The starting design is a 112-residue nanobody that rests all three of its CDR loops against the chemotaxis protein CheW from an unclassified Spirochaetota bacterium. All structures and outcomes here come from prediction, not measurement. Each chain is numbered sequentially, without an antibody numbering scheme.

Target: MLEEYNQDSAQYLSFYLAGKLFAFDVLKTREVLQYTNITPIPCTPPYVVGVLNLRGNVVTVMDLRVKFGLGDVSITDDTAIIIVEVNYEDEITVVGALVDGVKGVMRFEKDQIEPPPKIGMKLSADLINGIGKLDGNFVVMLNVDRVFSEEDLSFAKETLISHGEVFLDSASETVA

Starting design: EVQLVESGGGLVQAGGSLRLSCVASGIPLQLYEIAWYRQPPGNERDWVATIIFNKTKYADSVKGRFTVSRDNAKNTLYLQMNSLEPEDTATYYCWDEENKIWGQGTLVTVSS

Modelled complex:
Amino acid sequence: MLEEYNQDSAQYLSFYLAGKLFAFDVLKTREVLQYTNITPIPCTPPYVVGVLNLRGNVVTVMDLRVKFGLGDVSITDDTAIIIVEVNYEDEITVVGALVDGVKGVMRFEKDQIEPPPKIGMKLSADLINGIGKLDGNFVVMLNVDRVFSEEDLSFAKETLISHGEVFLDSASETVA
Amino acid sequence: EVQLVESGGGLVQAGGSLRLSCVASGIPLQLYEIAWYRQPPGNERDWVATIIFNKTKYADSVKGRFTVSRDNAKNTLYLQMNSLEPEDTATYYCWDEENKIWGQGTLVTVSS
């Protein structure tokens, strides 16, 4: 049967934060960038790294390690920015997620995904679609639309308006 | 449905160059581990090169002569083949490691 899995499997882009594997639904991911210059924005939450110019669009970048309270921020050759689409109330906001590195796309069957544990996780279970188990790895499967709060999205939009004009005037810091 | 379509094959003299294309649909290529393979006439498919994200790897037989690149806007993978030898004659395929999908292939013939 060519359709033996009707909608029971999904592909996730897996990545590292502080030595642990996390993942986003690949359908929410636009692209992955190698780490590059990010223009800092003053007076922002600690997890807001700044903005970058992605082909003429200003994108706010947030450090998931800082946001999740996972410790040190180190930039290496593996450091990456995952560009994701966040849907809130039928509106799409594009944000960048700074991560320690990208492992790649993994396919999980329904029986390889368990509900998030109720106890023993730093992250709220509301942010997690499940725990994937594949090839000896445990992968925290994040819900892109919940990881970034309404406050984060409103801040990202306000930052885009406030710094988009200034950023365009300083066009020398363009990425891609 | 994931599909990969190769093109750019043809007849070329030894020492020449050729650029192959692999156009993907159904996936954003830049997120997937994609490889080039080749099948010489009467032989099995041999690995040529792999790209995942921003990392590339090459078989020893093609290092320094072949280069993989990607155009994310066109969702297209390229194989630039330089200093071609008759031994490079093969049907060239792109391969999506995660989805286990082959393209249909494009024939490269290198005349001596």

The site is mostly strand. In the binder's CDR1, L31 lies against target T29, E31 and V32, while Y32 hydrogen-bonds to target Q11 and covers V26 and V105. In CDR2, F53 meets target V32, L33 and A80, and K55 forms a salt bridge with target D78. In CDR3, E98 and N99 both hydrogen-bond to target R107, and N99 also reaches Q11. Each variant is made from the working design, the best so far, and compared with it.

The Y32I/F53L variant is predicted to bind much less strongly than the starting design. No reliable pose emerges. Both swaps replace an aromatic ring with a smaller aliphatic group, and isoleucine cannot hydrogen-bond to target Q11, but their effects cannot be separated here.

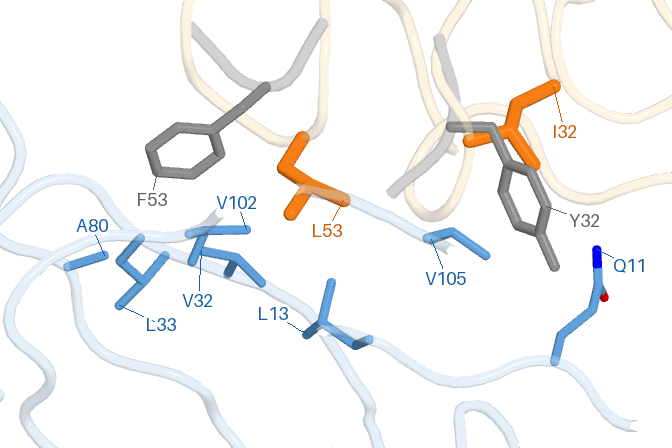
Y32I/F53L near target Q11, V32 and V105, with old side chains gray, new ones orange and target residues blue. Here and below, any dashes link polar atoms that lie close in one sampled model; the text follows the consensus of the predictions, so the two can differ.

Relative to the working design, I52H/K100E is predicted to bind better. The binder's I52 only grazes target K103, and neither new side chain holds a lasting contact. Elsewhere, binder P28 gains target V26 and binder L31 loses target E31. The contacts do not explain the gain, but both swaps are carried forward.

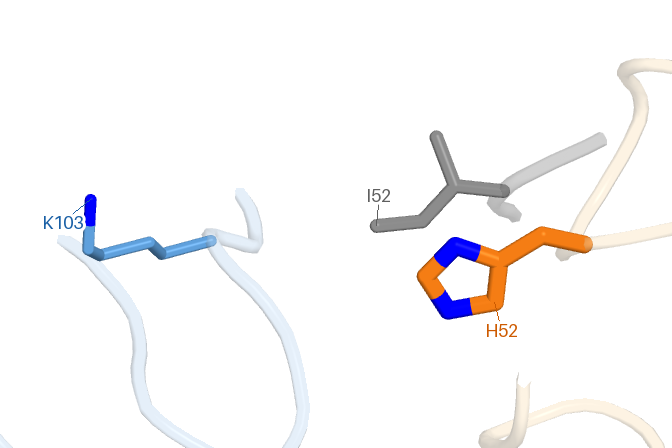
I52H beside target K103.

Predicted engagement of the target falls sharply with Y32T/E98R. The complex has no dependable pose. In the working design, E98 forms a salt bridge with target R107, so arginine would bring like charges together. Threonine is also too short to replace the tyrosine ring, and either change could be responsible.

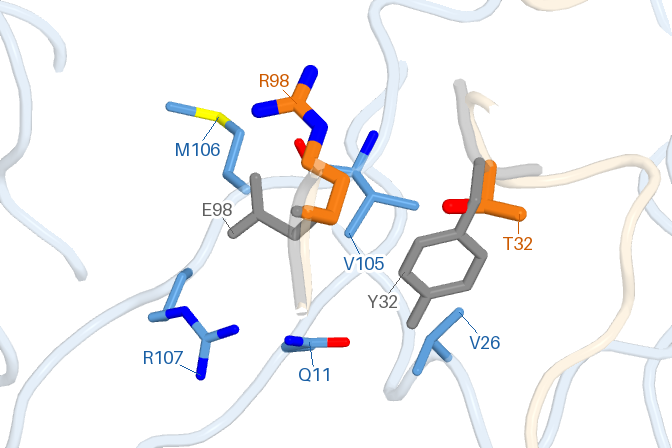
Y32T/E98R laid onto the earlier pose, near target Q11, V105 and R107.

The binder carrying Y32F shows a loss of predicted affinity. Phenylalanine still touches target Q11, V26 and V105, but the hydrogen bond to Q11 goes, as does the main-chain bond from binder E98 to target R107. Since only a hydroxyl is removed, that group appears to help anchor the ring.

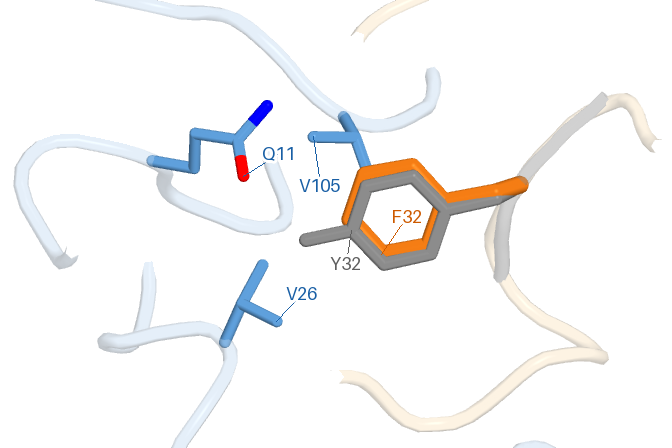
Y32F with target Q11, V26 and V105.

The model says P28K/E98L strengthens the interface. Position 28, in CDR1, moves from target V26 to T29 and R30. Position 98 gives up its salt bridge and main-chain bond with target R107 and instead lies against V105 and R107. Binder Y32 and A73 also lose packing against target Q11 and R55, respectively. Leucine plausibly suits the valine and the arginine's hydrocarbon stem, though neither swap can claim the gain alone. Both join the working design.

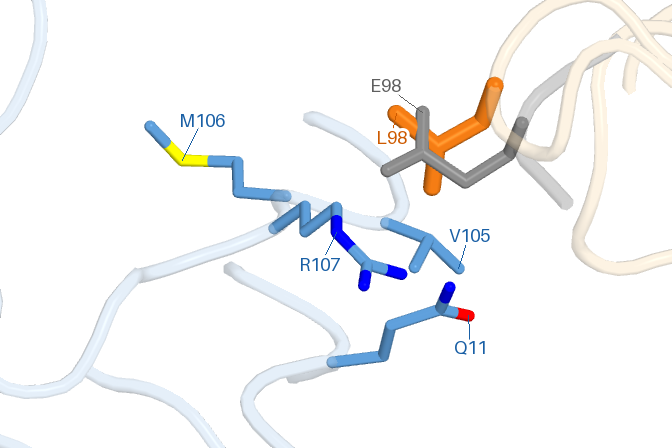
E98L with target Q11, V105 and R107.

Y32L is a large predicted regression from the working design. Leucine only brushes target V105, losing V26 and the bond to Q11. The pose shifts: binder L31 pairs its backbone with target V105, while L98 lets go of that valine and N99 loses its bond to target Q11. A nonpolar side chain alone seems insufficient at position 32.

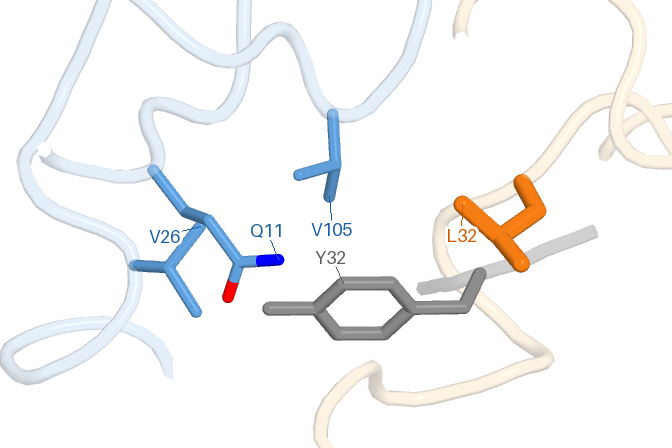
Y32L with target Q11, V26 and V105.

The I27W/F53L variant is expected to bind less strongly than the working design. Position 27 makes no persistent target contact before or after. F53, by now lying on target V32, V102 and G104, gives way to a leucine touching only V32. The binder shifts, gaining bonds to the target backbone through L31 and H52, but L98 leaves target V105 and N99 leaves target Q11.

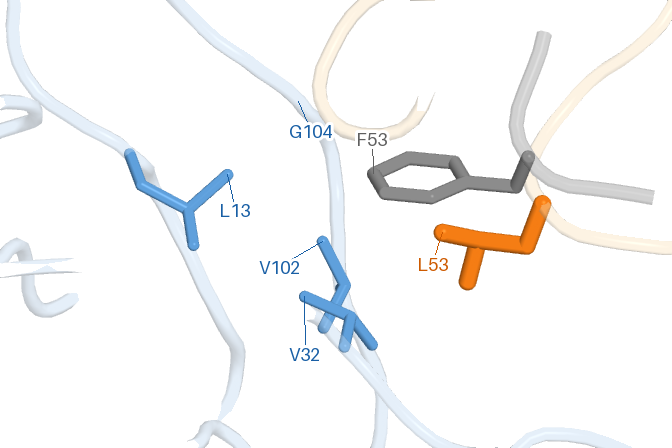
F53L with target V32, V102 and G104.

Relative to the working design, L31I is predicted to bind worse. The side chain leaves target T29 for V26 and V105, and binder L98 gains a main-chain bond to target R107. Isoleucine branches closer to the backbone than leucine, which may direct it toward a less suitable spot, one that Y32 already covers.

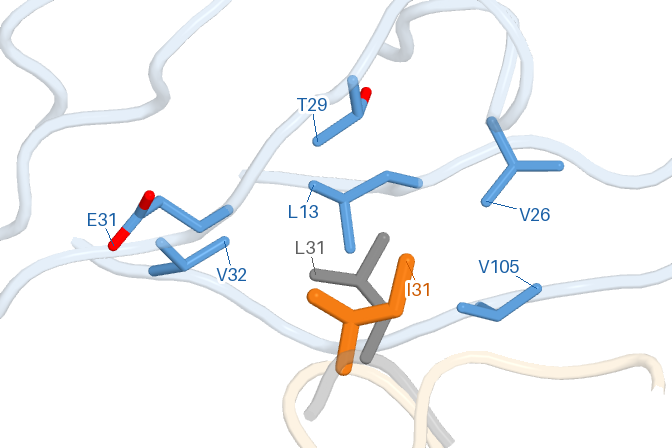
L31I with target V26, T29 and V105.

Modelled engagement drops steeply with L31F/L98S. Phenylalanine extends from target T29 to L13, V26, E31 and V32, and its backbone pairs with V105. Binder K28 and H52 also gain bonds to the target backbone. Serine bonds to target R107 through the main chain but loses leucine's nonpolar contacts with V105 and R107. That loss or a crowded ring may be the cause; added contacts do not guarantee a better fit.

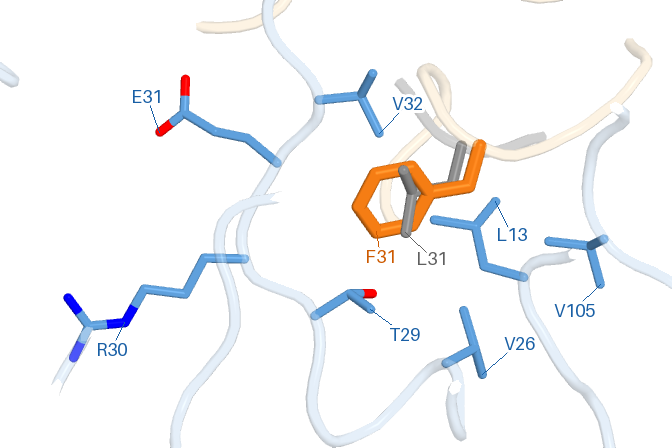
L31F with target L13, V26, T29, V32 and V105.

The binder carrying F53L alone shows a gain in predicted affinity. Leucine keeps target V32 and V102 and releases G104, while binder L98 gains a main-chain bond to target R107. The smaller side chain may settle more comfortably against the two valines. This suggests that I27W, alone or in combination, caused the earlier I27W/F53L loss. F53L is carried forward.

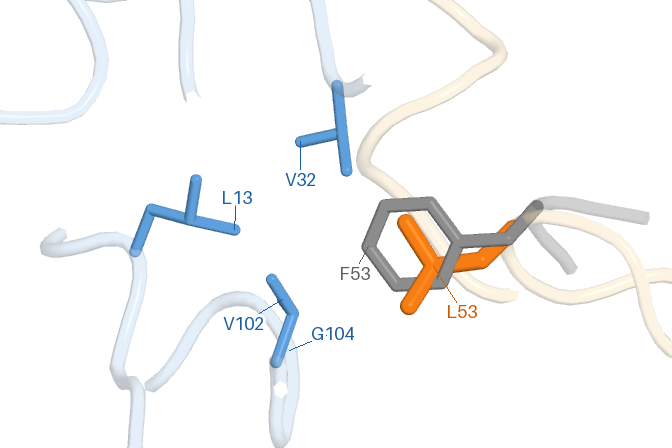
F53L with target V32, V102 and G104.

The model says L98I leaves the interface about as strong. Isoleucine drops leucine's packing against target Q11 and R107 but keeps V105 and the main-chain bond to R107. Either aliphatic shape seems able to cover the valine, and the working design retains leucine.

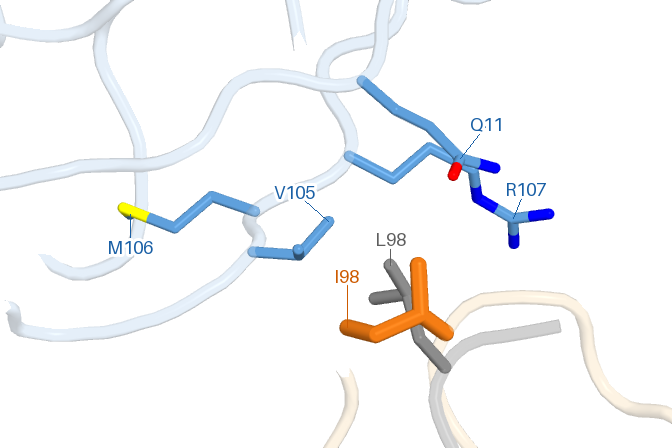
L98I with target Q11, V105 and R107.

Y32W marks a large predicted step down from the working design. Tryptophan still hydrogen-bonds to target Q11 and touches V26 and V105, so the contacts do not account for the loss. Its larger ring and differently placed donor may fit this position less well than tyrosine's.

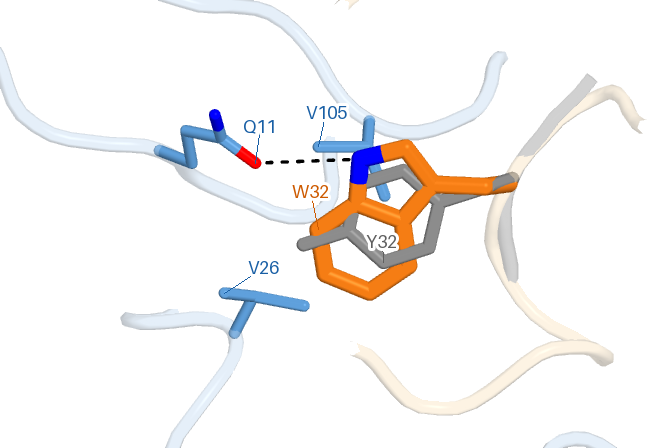
Y32W with target Q11, V26 and V105.

The L31N/L53D variant is computed to bind far less strongly than the working design. No trustworthy pose is found. The leucines had covered target L13 and T29, and V32 and V102, respectively. Burying an amide and a charge against such largely nonpolar surfaces would cost their hydration with little in return.

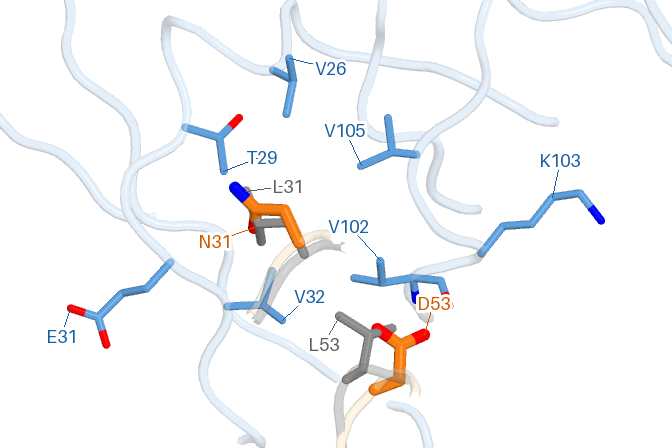
L31N/L53D laid onto the earlier pose, near target T29, V32 and V102.

Relative to the working design, L98I/N99D is expected to bind about the same. Isoleucine touches target Q11 and V105 but loses R107. Aspartate preserves asparagine's hydrogen bond to target Q11, as either can accept one from the glutamine amide. Since L98I alone is also neutral, the added charge seems tolerated. Neither swap is kept.

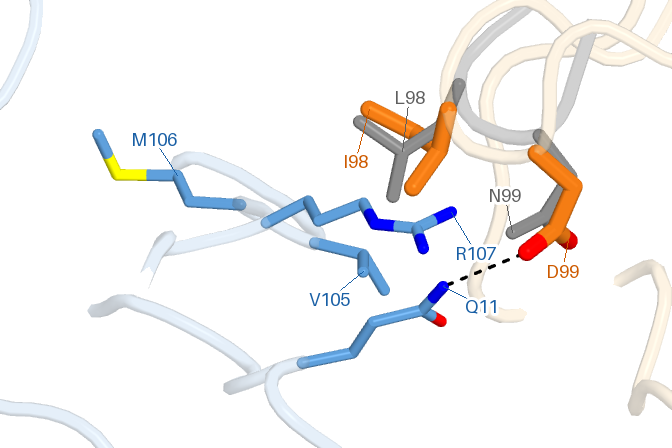
L98I/N99D with target Q11, V105 and R107.

Computed engagement weakens greatly with L31I/N99L. Isoleucine again moves to target V26 and V105, here leaving L13 and T29. Leucine at 99 cannot hydrogen-bond to target Q11 and scarcely reaches it, and binder L98 loses its bond to target R107. L31I alone cost less in an earlier design, suggesting that removing the polar group adds to the damage.

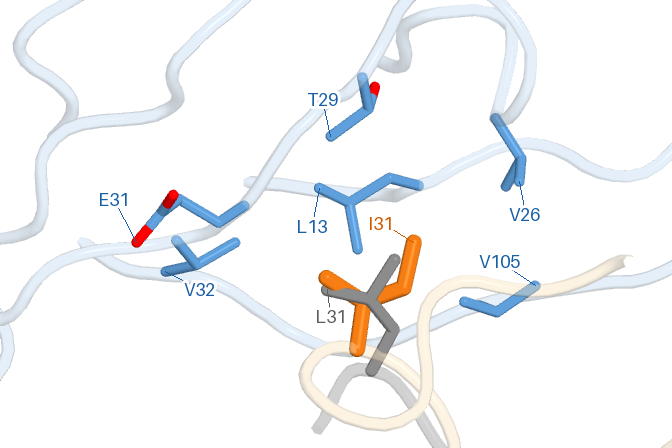
L31I with target L13, V26, T29 and V105.

The binder carrying Y32F/L98H shows a large loss of predicted affinity. Phenylalanine again forfeits the bond to target Q11. Histidine keeps target V105 and the main-chain bond to R107 but loses leucine's packing against Q11 and R107, and binder K28 loses its bond to the backbone of target T29. The more polar ring may compound the loss seen earlier with Y32F.

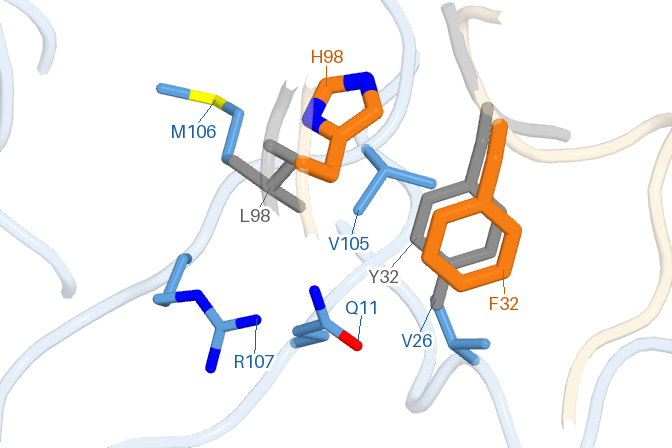
Y32F/L98H with target Q11, V26, V105 and R107.

The model says Q30L/N99T weakens the interface. Binder Q30 lies against target V32 and hydrogen-bonds to its backbone, whereas leucine only meets target E31. Threonine merely skims target Q11 and R107, and binder L98 again loses its bond to R107. Each swap removes a hydrogen-bonding amide, so either could contribute.

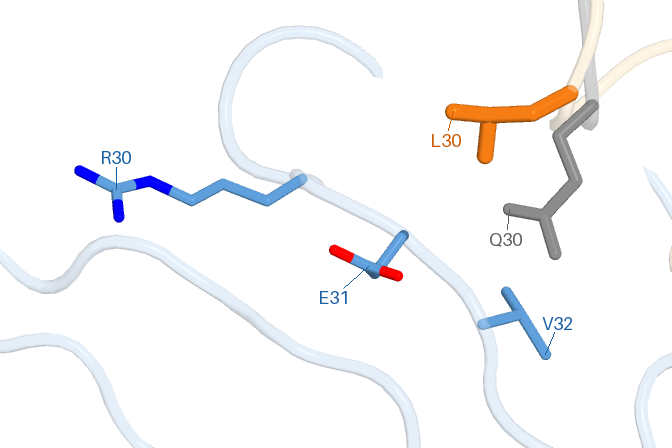
Q30L with target R30, E31 and V32.

Y32K is a large predicted regression from the working design. The binder has no well-defined pose. Lysine could in principle donate a hydrogen bond to target Q11, but a flexible, charged chain is probably a poor substitute for a ring over V26 and V105.

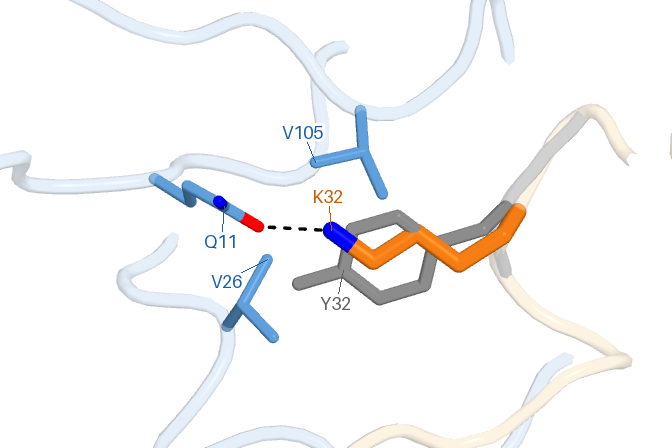
Y32K with target Q11, V26 and V105.

The best design overall carries P28K/I52H/F53L/E98L/K100E. It has a confidently modelled interface and is predicted to bind far better than the start.

Final design: EVQLVESGGGLVQAGGSLRLSCVASGIKLQLYEIAWYRQPPGNERDWVATIHLNKTKYADSVKGRFTVSRDNAKNTLYLQMNSLEPEDTATYYCWDELNEIWGQGTLVTVSS

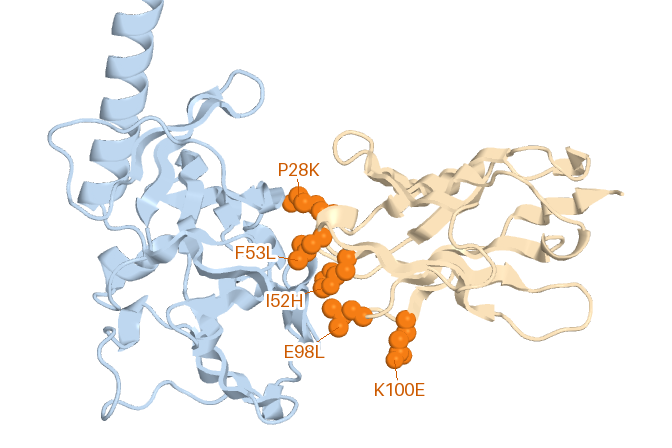
The final complex, with the target pale blue, the binder pale orange and side chains that differ from the start as orange spheres.

Against this face of CheW, the predictions favor a nonpolar core held by a few well-placed hydrogen bonds. Binder position 32 is the most demanding: tyrosine covers target V26 and V105 while bonding to Q11, and every variant replacing it fares worse. Leucine is favored at 31, against target L13 and T29, and at 53, against target V32 and V102. Position 98 suits leucine or isoleucine over target V105. Around that core, asparagine or aspartate at 99 bonds to target Q11, while glutamine at 30 and lysine at 28 bond to the target backbone, although their individual contributions are not isolated. The predictions argue against isoleucine at 31 and, less directly because the swaps come in pairs, against tryptophan at 27, polar groups in place of the core leucines, and losing the hydrogen bond at 99.